User: How does an antibody grip a site made mostly of loops, where charged side chains that favor water sit beside an aromatic ring that favors burial? My target is a sequence from human RNA-binding protein 26 (RBM26), and my binder is an antibody Fv.

Target: TKLELRKVPPELNNISKLNEHFSRFGTLVNLQVAYNGDPEGALIQFATYEEAKKAISSTEAVLNNRFIKVYWHRE

Starting design: VH: QVQLQESGAGLVKPSETLSLTCGVAGGSFSTYYWSWIRQPPGKGLEWIGEIYHSGSYSYNPSLKSRVTISVDTSKSQFSLKLSSVTAADTAVYYCARSPFYSYTDMNWFDYWGQGTLVTVSS VL: DIQMTQSPSILSASVGDRVTITCRASQSIDSWLAWYQQKPGKAPTLVIYDASSLESGVPSRFSGTESGTEFTLTISSLQPDDFATYYCQQYFRYPMTFGQGTKLEIK

This is the structural model for those sequences.
């Protein structure tokens, strides 16, 4: 249910911007900016797997920046 | 299998607007970024900007005040307008395609048009 | 902006030579670099993507490697069809940028 973002420009890596984009795919239960010490990283957690799957399968660029990448989080 | 073709006027007067259209044949128009790239004679390549089928766009900051890129998905076409041109804008203009997936970095230019020379001349 | 610096600008070589063209990024771009070949009057064509992966239909004498921010295109045994200008291109961040090119000429 967790997605990890990479290459988020630091000026866009904030809770408001990420919530604006990702909440349209489902309910966010966790959102961390600058994840794991990476100023360009973020963690997005949805309430369900299906919501997370919808988000990672989207054909729309995150924050209108196609170089921001979305991966399944591995613990 | 995908073909891109540039069209538009090859001669533009200084201070006027350069206008080009790229027609896309074959393959899907969706889920790709459509770019304009130019090459002044005898020089290197400069990315101008790109557009997605949704209308989302990004422009090279060096040109962004003069650039407008548009898409018409019903005609599988996208266009470039470059305003206030000078002799420095004389170049071969290419349209090009790049794939996009949020989970991979397949963002190179896999298909290019043949290019069209636009000369800015007083 | 990420600057891509190619060297050499011009490379003279003979058929059969092993040649190496270098591209250096001004910052880390991971492996997100492509190499293009351009012949006079033609559009660029993709040779290498993701720094080291060979595009379909490109002869195996072409290869790409990377070390840090330095990327290398190698042609192991130069053929007449390989005389062209080569460009590297990063697709790591906006704006996408190209190296200034390396012209590979017959000696």
């Amino acid at each position: 249910t967790k997605l990890e973002l990479r290459k988020v420009p630091p000026e866009l890596n904030n809770i408001s911007k990420l919530n604006e984009h990702f909440s349209r795919f489902g309910t966010l239960v966790n959102l961390q900016v600058a994840y794991n010490g990476d100023p360009e990283g973020a963690l997005i957690q949805f309430a369900t797997y299906e919501e997370a799957k919808k988000a990672i399968s989207s054909t729309e660029a995150v924050l209108n920046n196609r170089f921001i990448k979305v991966y399944w989080h591995r613990e | 299998q995908v073909q891109l073709q540039e069209s538009g006027a090859g001669l533009v007067k200084p201070s006027e607007t350069l206008s080009l259209t790229c027609g896309v044949a074959g393959g899907s128009f969706s889920t790709y970024y459509w770019s304009w790239i130019r090459q002044p004679p005898g020089k290197g390549l400069e990315w101008i900007g790109e557009i997605y089928h949704s209308g989302s766009y990004s422009y090279n900051p060096s040109l962004k005040s003069r650039v407008t890129i548009s898409v018409d998905t019903s005609k599988s076409q996208f266009s470039l307008k470059l305003s206030s041109v000078t002799a420095a804008d004389t170049a071969v203009y290419y349209c090009a395609r790049s794939p996009f997936y949020s989970y991979t970095d397949m963002n190179w230019f896999d298909y290019w048009g043949q290019g069209t020379l636009v000369t800015v001349s007083s | 902006d990420i600057q891509m610096t190619q060297s050499p600008s011009i490379l003279s070589a003979s058929v059969g030579d092993r040649v190496t063209i270098t591209c250096r990024a001004s910052q880390s771009i991971d492996s997100w670099l492509a190499w293009y070949q351009q012949k006079p009057g033609k559009a660029p064509t993709l040779v290498i993507y993701d720094a080291s992966s060979l595009e379909s239909g490109v002869p195996s004498r072409f290869s790409g490697t990377e070390s840090g921010t330095e990327f290398t295109l190698t042609i192991s045994s130069l053929q007449p069809d390989d005389f062209a200008t080569y460009y590297c291109q990063q697709y790591f961040r906006y704006p996408m940028t190209f190296g200034q090119g390396t012209k590979l000429e017959i000696k």

Model: It has to cover the nonpolar surface while giving the charges partners. In the starting design, H:E50 forms a salt bridge with target R66, L:R93 forms another with target E40, and L:Y94 and L:M96 lie against target F67. H: and L: mark the binder's heavy and light chains, target residues have no prefix, and numbering is sequential along each chain. Every structure and binding verdict here is a computed prediction, not a measurement.

User: Would the H:F100R mutant bind better or worse than the starting design?

Model: Neither; it is predicted to bind about the same, so the starting design stays. In CDR-H3, the phenylalanine rests against T59, A61 and R66. Arginine finds no lasting contact, but neighboring H:Y101 takes over those same residues, which probably offsets the loss.

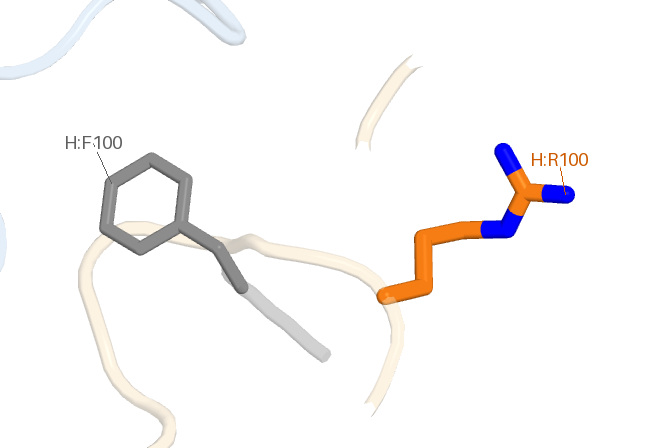
H:F100R, with the old side chain in gray and the new in orange; target residues, blue in close-ups, are too distant to appear here. Only one of the repeated predictions is pictured each time, with dashes for its possible hydrogen bonds; the discussion ignores those that don't recur across predictions.

User: How does H:M106T alter recognition of the target?

Model: Predicted recognition improves, making this the best design so far. The CDR-H3 methionine has no stable contact, whereas threonine touches F67 and hydrogen-bonds to K69. L:W32 also settles against K7 and K69. A short side chain bearing both a methyl and a hydroxyl seems to suit this partly aromatic, partly charged patch.

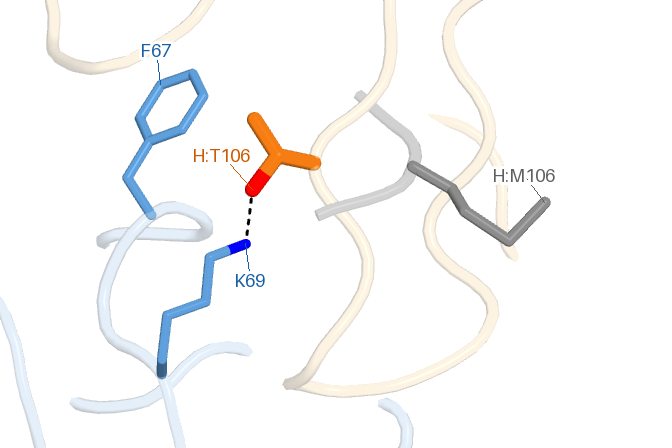
H:M106T with target F67 and K69.

User: What is your verdict on H:Y52A: a help, a hindrance, or neither?

Model: A large hindrance to predicted binding, so tyrosine stays. This CDR-H2 residue hydrogen-bonds to the backbone of T59, and with alanine the antibody cannot be reliably placed on the target. The substitution removes both the hydroxyl and the ring's bulk, so this mutant alone cannot say which matters.

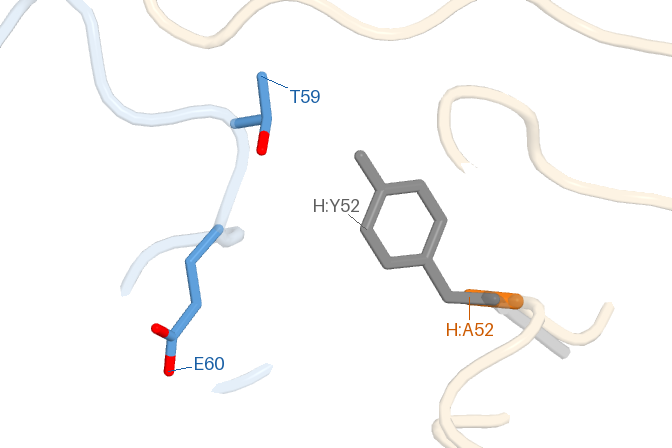
H:Y52A with target T59 and E60.

User: Would H:N107A bind better or worse than the best design so far?

Model: Worse, by prediction, and it is dropped. In the best design so far, this CDR-H3 asparagine only grazes R66. Alanine lies against F67 instead, and contacts shift elsewhere. CDR-H2 gains contacts with E60 and trades one hydrogen bond to N64 for another, while H:T31 leaves T59 and H:E50 no longer presses against R66. Those losses may outweigh the gains.

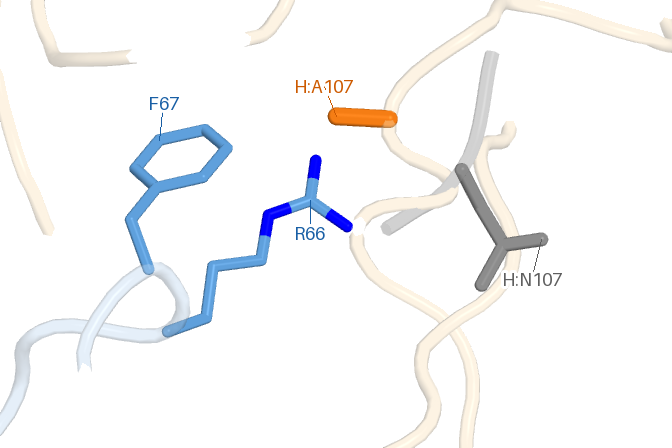
H:N107A with target R66 and F67.

User: What does L:M96F do to recognition?

Model: Modeled recognition worsens sharply, so methionine remains. It sits in CDR-L3 against R66 and F67, and the phenylalanine mutant yields no trustworthy bound structure. A rigid ring may crowd a space that a flexible chain can fit.

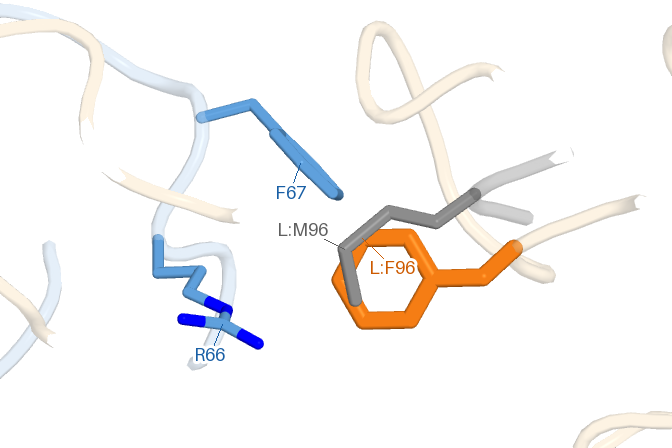
L:M96F with target R66 and F67.

User: Is L:R93Y a help, a hindrance, or neither?

Model: A severe hindrance in the prediction, and it is not kept. The CDR-L3 arginine pairs with the negative charge of E40, and with tyrosine no dependable binding arrangement emerges. A neutral ring cannot replace that salt bridge, which suggests the charge pair helps anchor the light chain.

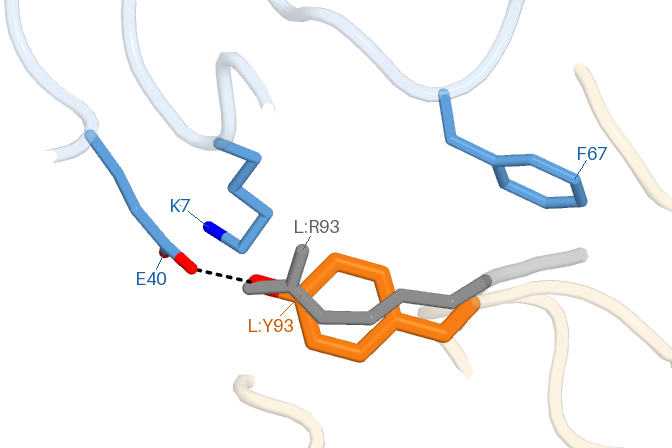
L:R93Y with target K7, E40 and F67.

User: Does H:N107G bind better or worse than the best design so far?

Model: Far better, as computed, and it is carried forward with H:M106T. Asparagine grazes R66, and glycine only brushes R66 and F67, so the main changes lie nearby. H:F100 reaches E60, the H:Y103 backbone hydrogen-bonds to K69, and H:T106 switches its hydrogen bond from K69 to R66. The H:D105 backbone lets go of K69, and H:E50 loses its packing against R66.

Since alanine is also smaller than asparagine yet fares worse, size alone is an unlikely explanation. Glycine allows backbone angles that other residues disfavor, and may let CDR-H3 settle more closely onto the target.

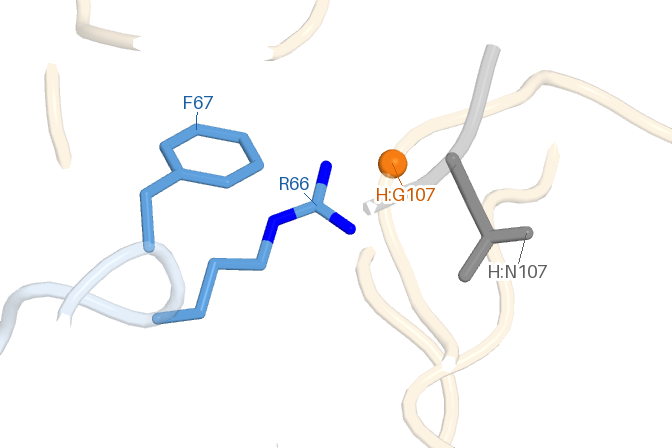
H:N107G with target R66 and F67.

User: How does L:F92E affect recognition?

Model: Predicted recognition is essentially unchanged, so the substitution is not adopted. The CDR-L3 phenylalanine lies against K7 and hydrogen-bonds to it through its backbone. Glutamate keeps the packing and exchanges that bond for a salt bridge. L:D30 also pairs with K7, and H:Y103 packs against K69. However, positive L:R93 now sits near positive K7, which may cancel some of the benefit.

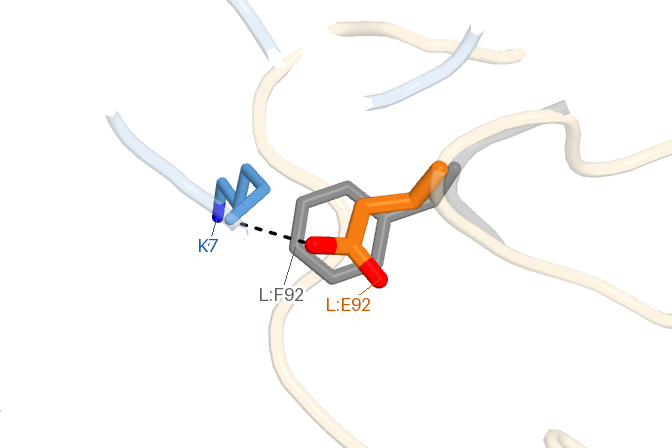
L:F92E with target K7.

User: Does H:T104Q help, hinder, or do neither?

Model: Neither, really, according to the prediction, and threonine stays. Both residues touch Y71 from CDR-H3. The longer glutamine adds a hydrogen bond to the backbone of V70, while H:Y103 loses contact with A61. The new bond may earn little because both partners must give up water to form it.

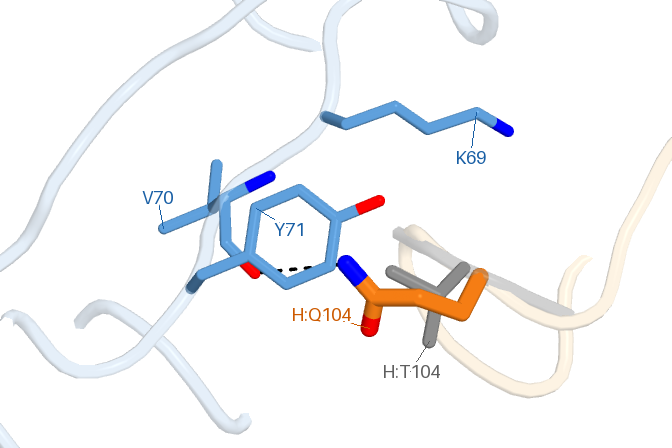
H:T104Q with target K69, V70 and Y71.

User: Would the H:Y33W mutant bind better or worse?

Model: It is expected to bind worse than the best design so far and is set aside. Either ring in this CDR-H1 position lies against R66. With tryptophan, H:S56 gains a hydrogen bond to N64, but H:F100 loses E60 and H:T106 loses F67. The larger ring may nudge CDR-H3 out of its close fit.

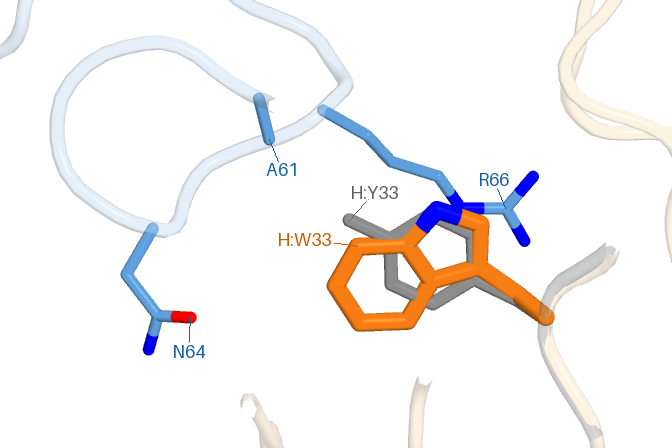
H:Y33W with target A61, N64 and R66.

User: How does L:F92D change recognition?

Model: Modeled recognition improves slightly, and this becomes the best design so far. Aspartate keeps phenylalanine's packing against K7 and replaces the backbone hydrogen bond with a salt bridge. As with glutamate, L:D30 pairs with K7, H:Y103 packs against K69, and L:R93 comes near K7. The contacts do not explain aspartate's small edge, though a shorter chain may lose less freedom on binding.

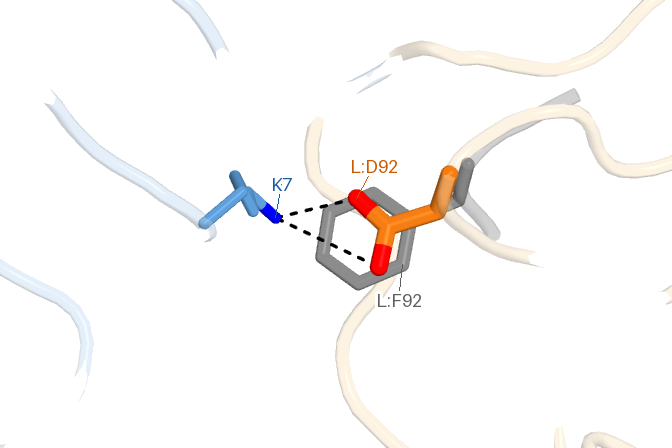
L:F92D with target K7.

User: Your verdict on H:Y52L: help, hindrance, or neither?

Model: Neither, as predicted, so tyrosine is retained. Leucine gives up the hydrogen bond to the T59 backbone and makes no persistent target contact. H:T31 also loses T59, H:Y103 loses A61, and H:T104 loses K69, at little apparent cost. Set beside alanine's large penalty in an earlier design, this suggests that bulk matters more than the hydrogen bond, perhaps by supporting neighboring loops.

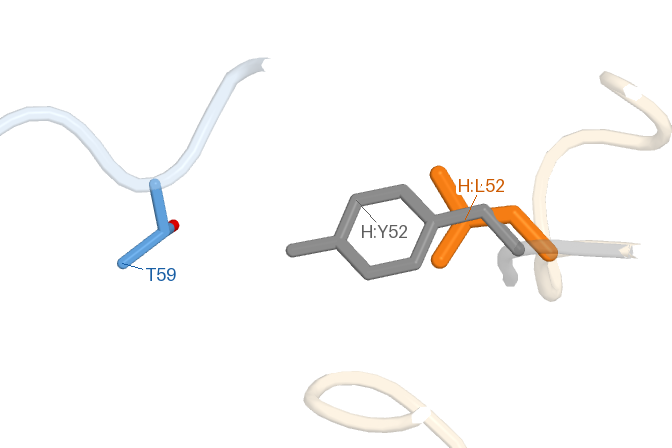
H:Y52L with target T59.

User: Would L:M96S bind better or worse than the best design so far?

Model: About the same in the prediction, and methionine is kept. Methionine touches F67, while serine makes no consistent contact, so that packing appears dispensable. Together with the phenylalanine mutant, this suggests the position tolerates a smaller side chain more readily than a bulkier one.

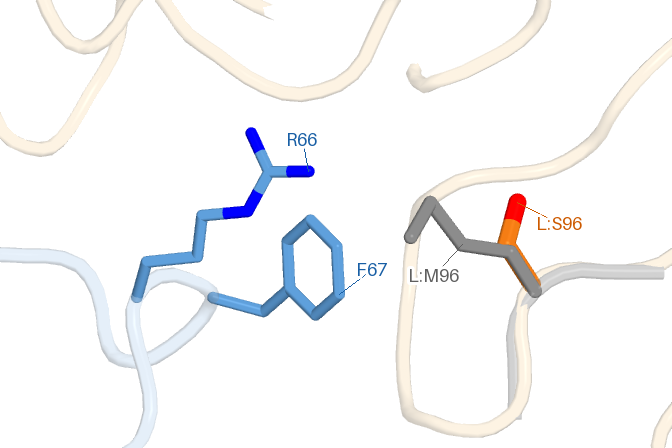
L:M96S with target R66 and F67.

User: How does H:G107M alter recognition?

Model: Computed recognition worsens greatly, so glycine stays. Methionine presses against R66 and F67, which glycine only skims. H:E50 regains its packing against R66 and the H:D105 backbone bonds to K69 again. But H:S98 loses its hydrogen bond to R66, and H:Y103 loses both its contact with A61 and its backbone bond to K69. A side chain here seems to prevent the loop arrangement that glycine permits.

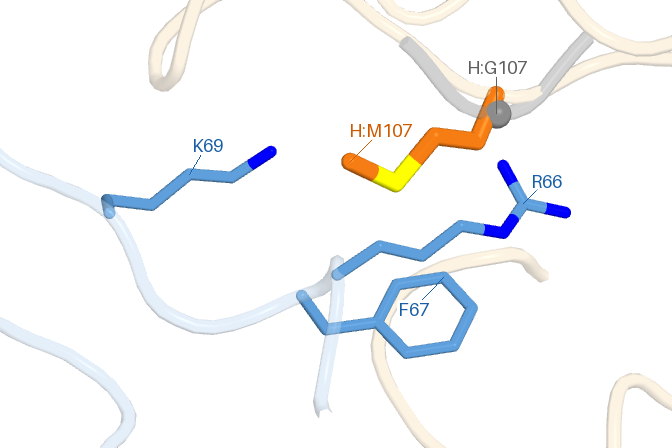
H:G107M with target R66, F67 and K69.

User: Which design comes out best overall?

Model: The one carrying H:M106T, H:N107G and L:F92D. It is predicted to bind far better than the starting design, and its interface is modeled with confidence.

Final design: VH: QVQLQESGAGLVKPSETLSLTCGVAGGSFSTYYWSWIRQPPGKGLEWIGEIYHSGSYSYNPSLKSRVTISVDTSKSQFSLKLSSVTAADTAVYYCARSPFYSYTDTGWFDYWGQGTLVTVSS VL: DIQMTQSPSILSASVGDRVTITCRASQSIDSWLAWYQQKPGKAPTLVIYDASSLESGVPSRFSGTESGTEFTLTISSLQPDDFATYYCQQYDRYPMTFGQGTKLEIK

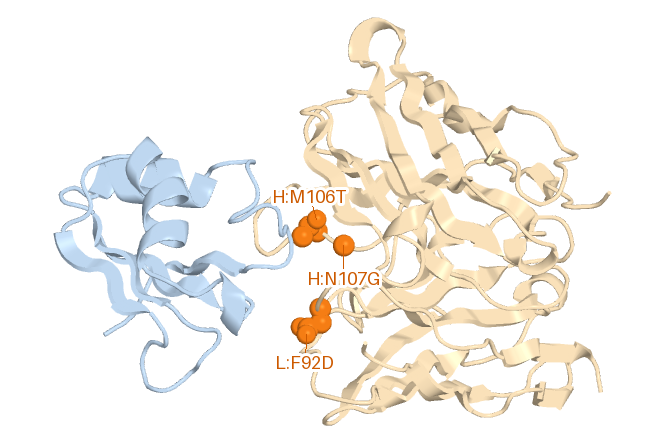
The whole final complex, with the target in pale blue, the binder in pale orange and the side chains that differ from the start as orange spheres.

User: What does this target want from a binder?

Model: The predictions favor surrounding R66 with an acid at H:E50, hydroxyls at H:S98 and H:T106, and a ring at H:Y33. Next door, F67 is covered by H:T106, L:Y91 and L:Y94. They also favor glycine at H:107, apparently to shape CDR-H3, whose H:Y103 spreads across the target from I56 to V62 and onto K69 and V70. H:52 seems to need bulk, with tyrosine or leucine both serving. On the light chain, L:R93 should face E40, and aspartate at L:92 offers a slight predicted gain opposite K7.

They argue against a side chain at H:107, alanine at H:52, larger rings such as tryptophan at H:33 or phenylalanine at L:96, and trading the charge of L:R93 for tyrosine. An added contact appears worthwhile only when the surrounding loops keep their fit.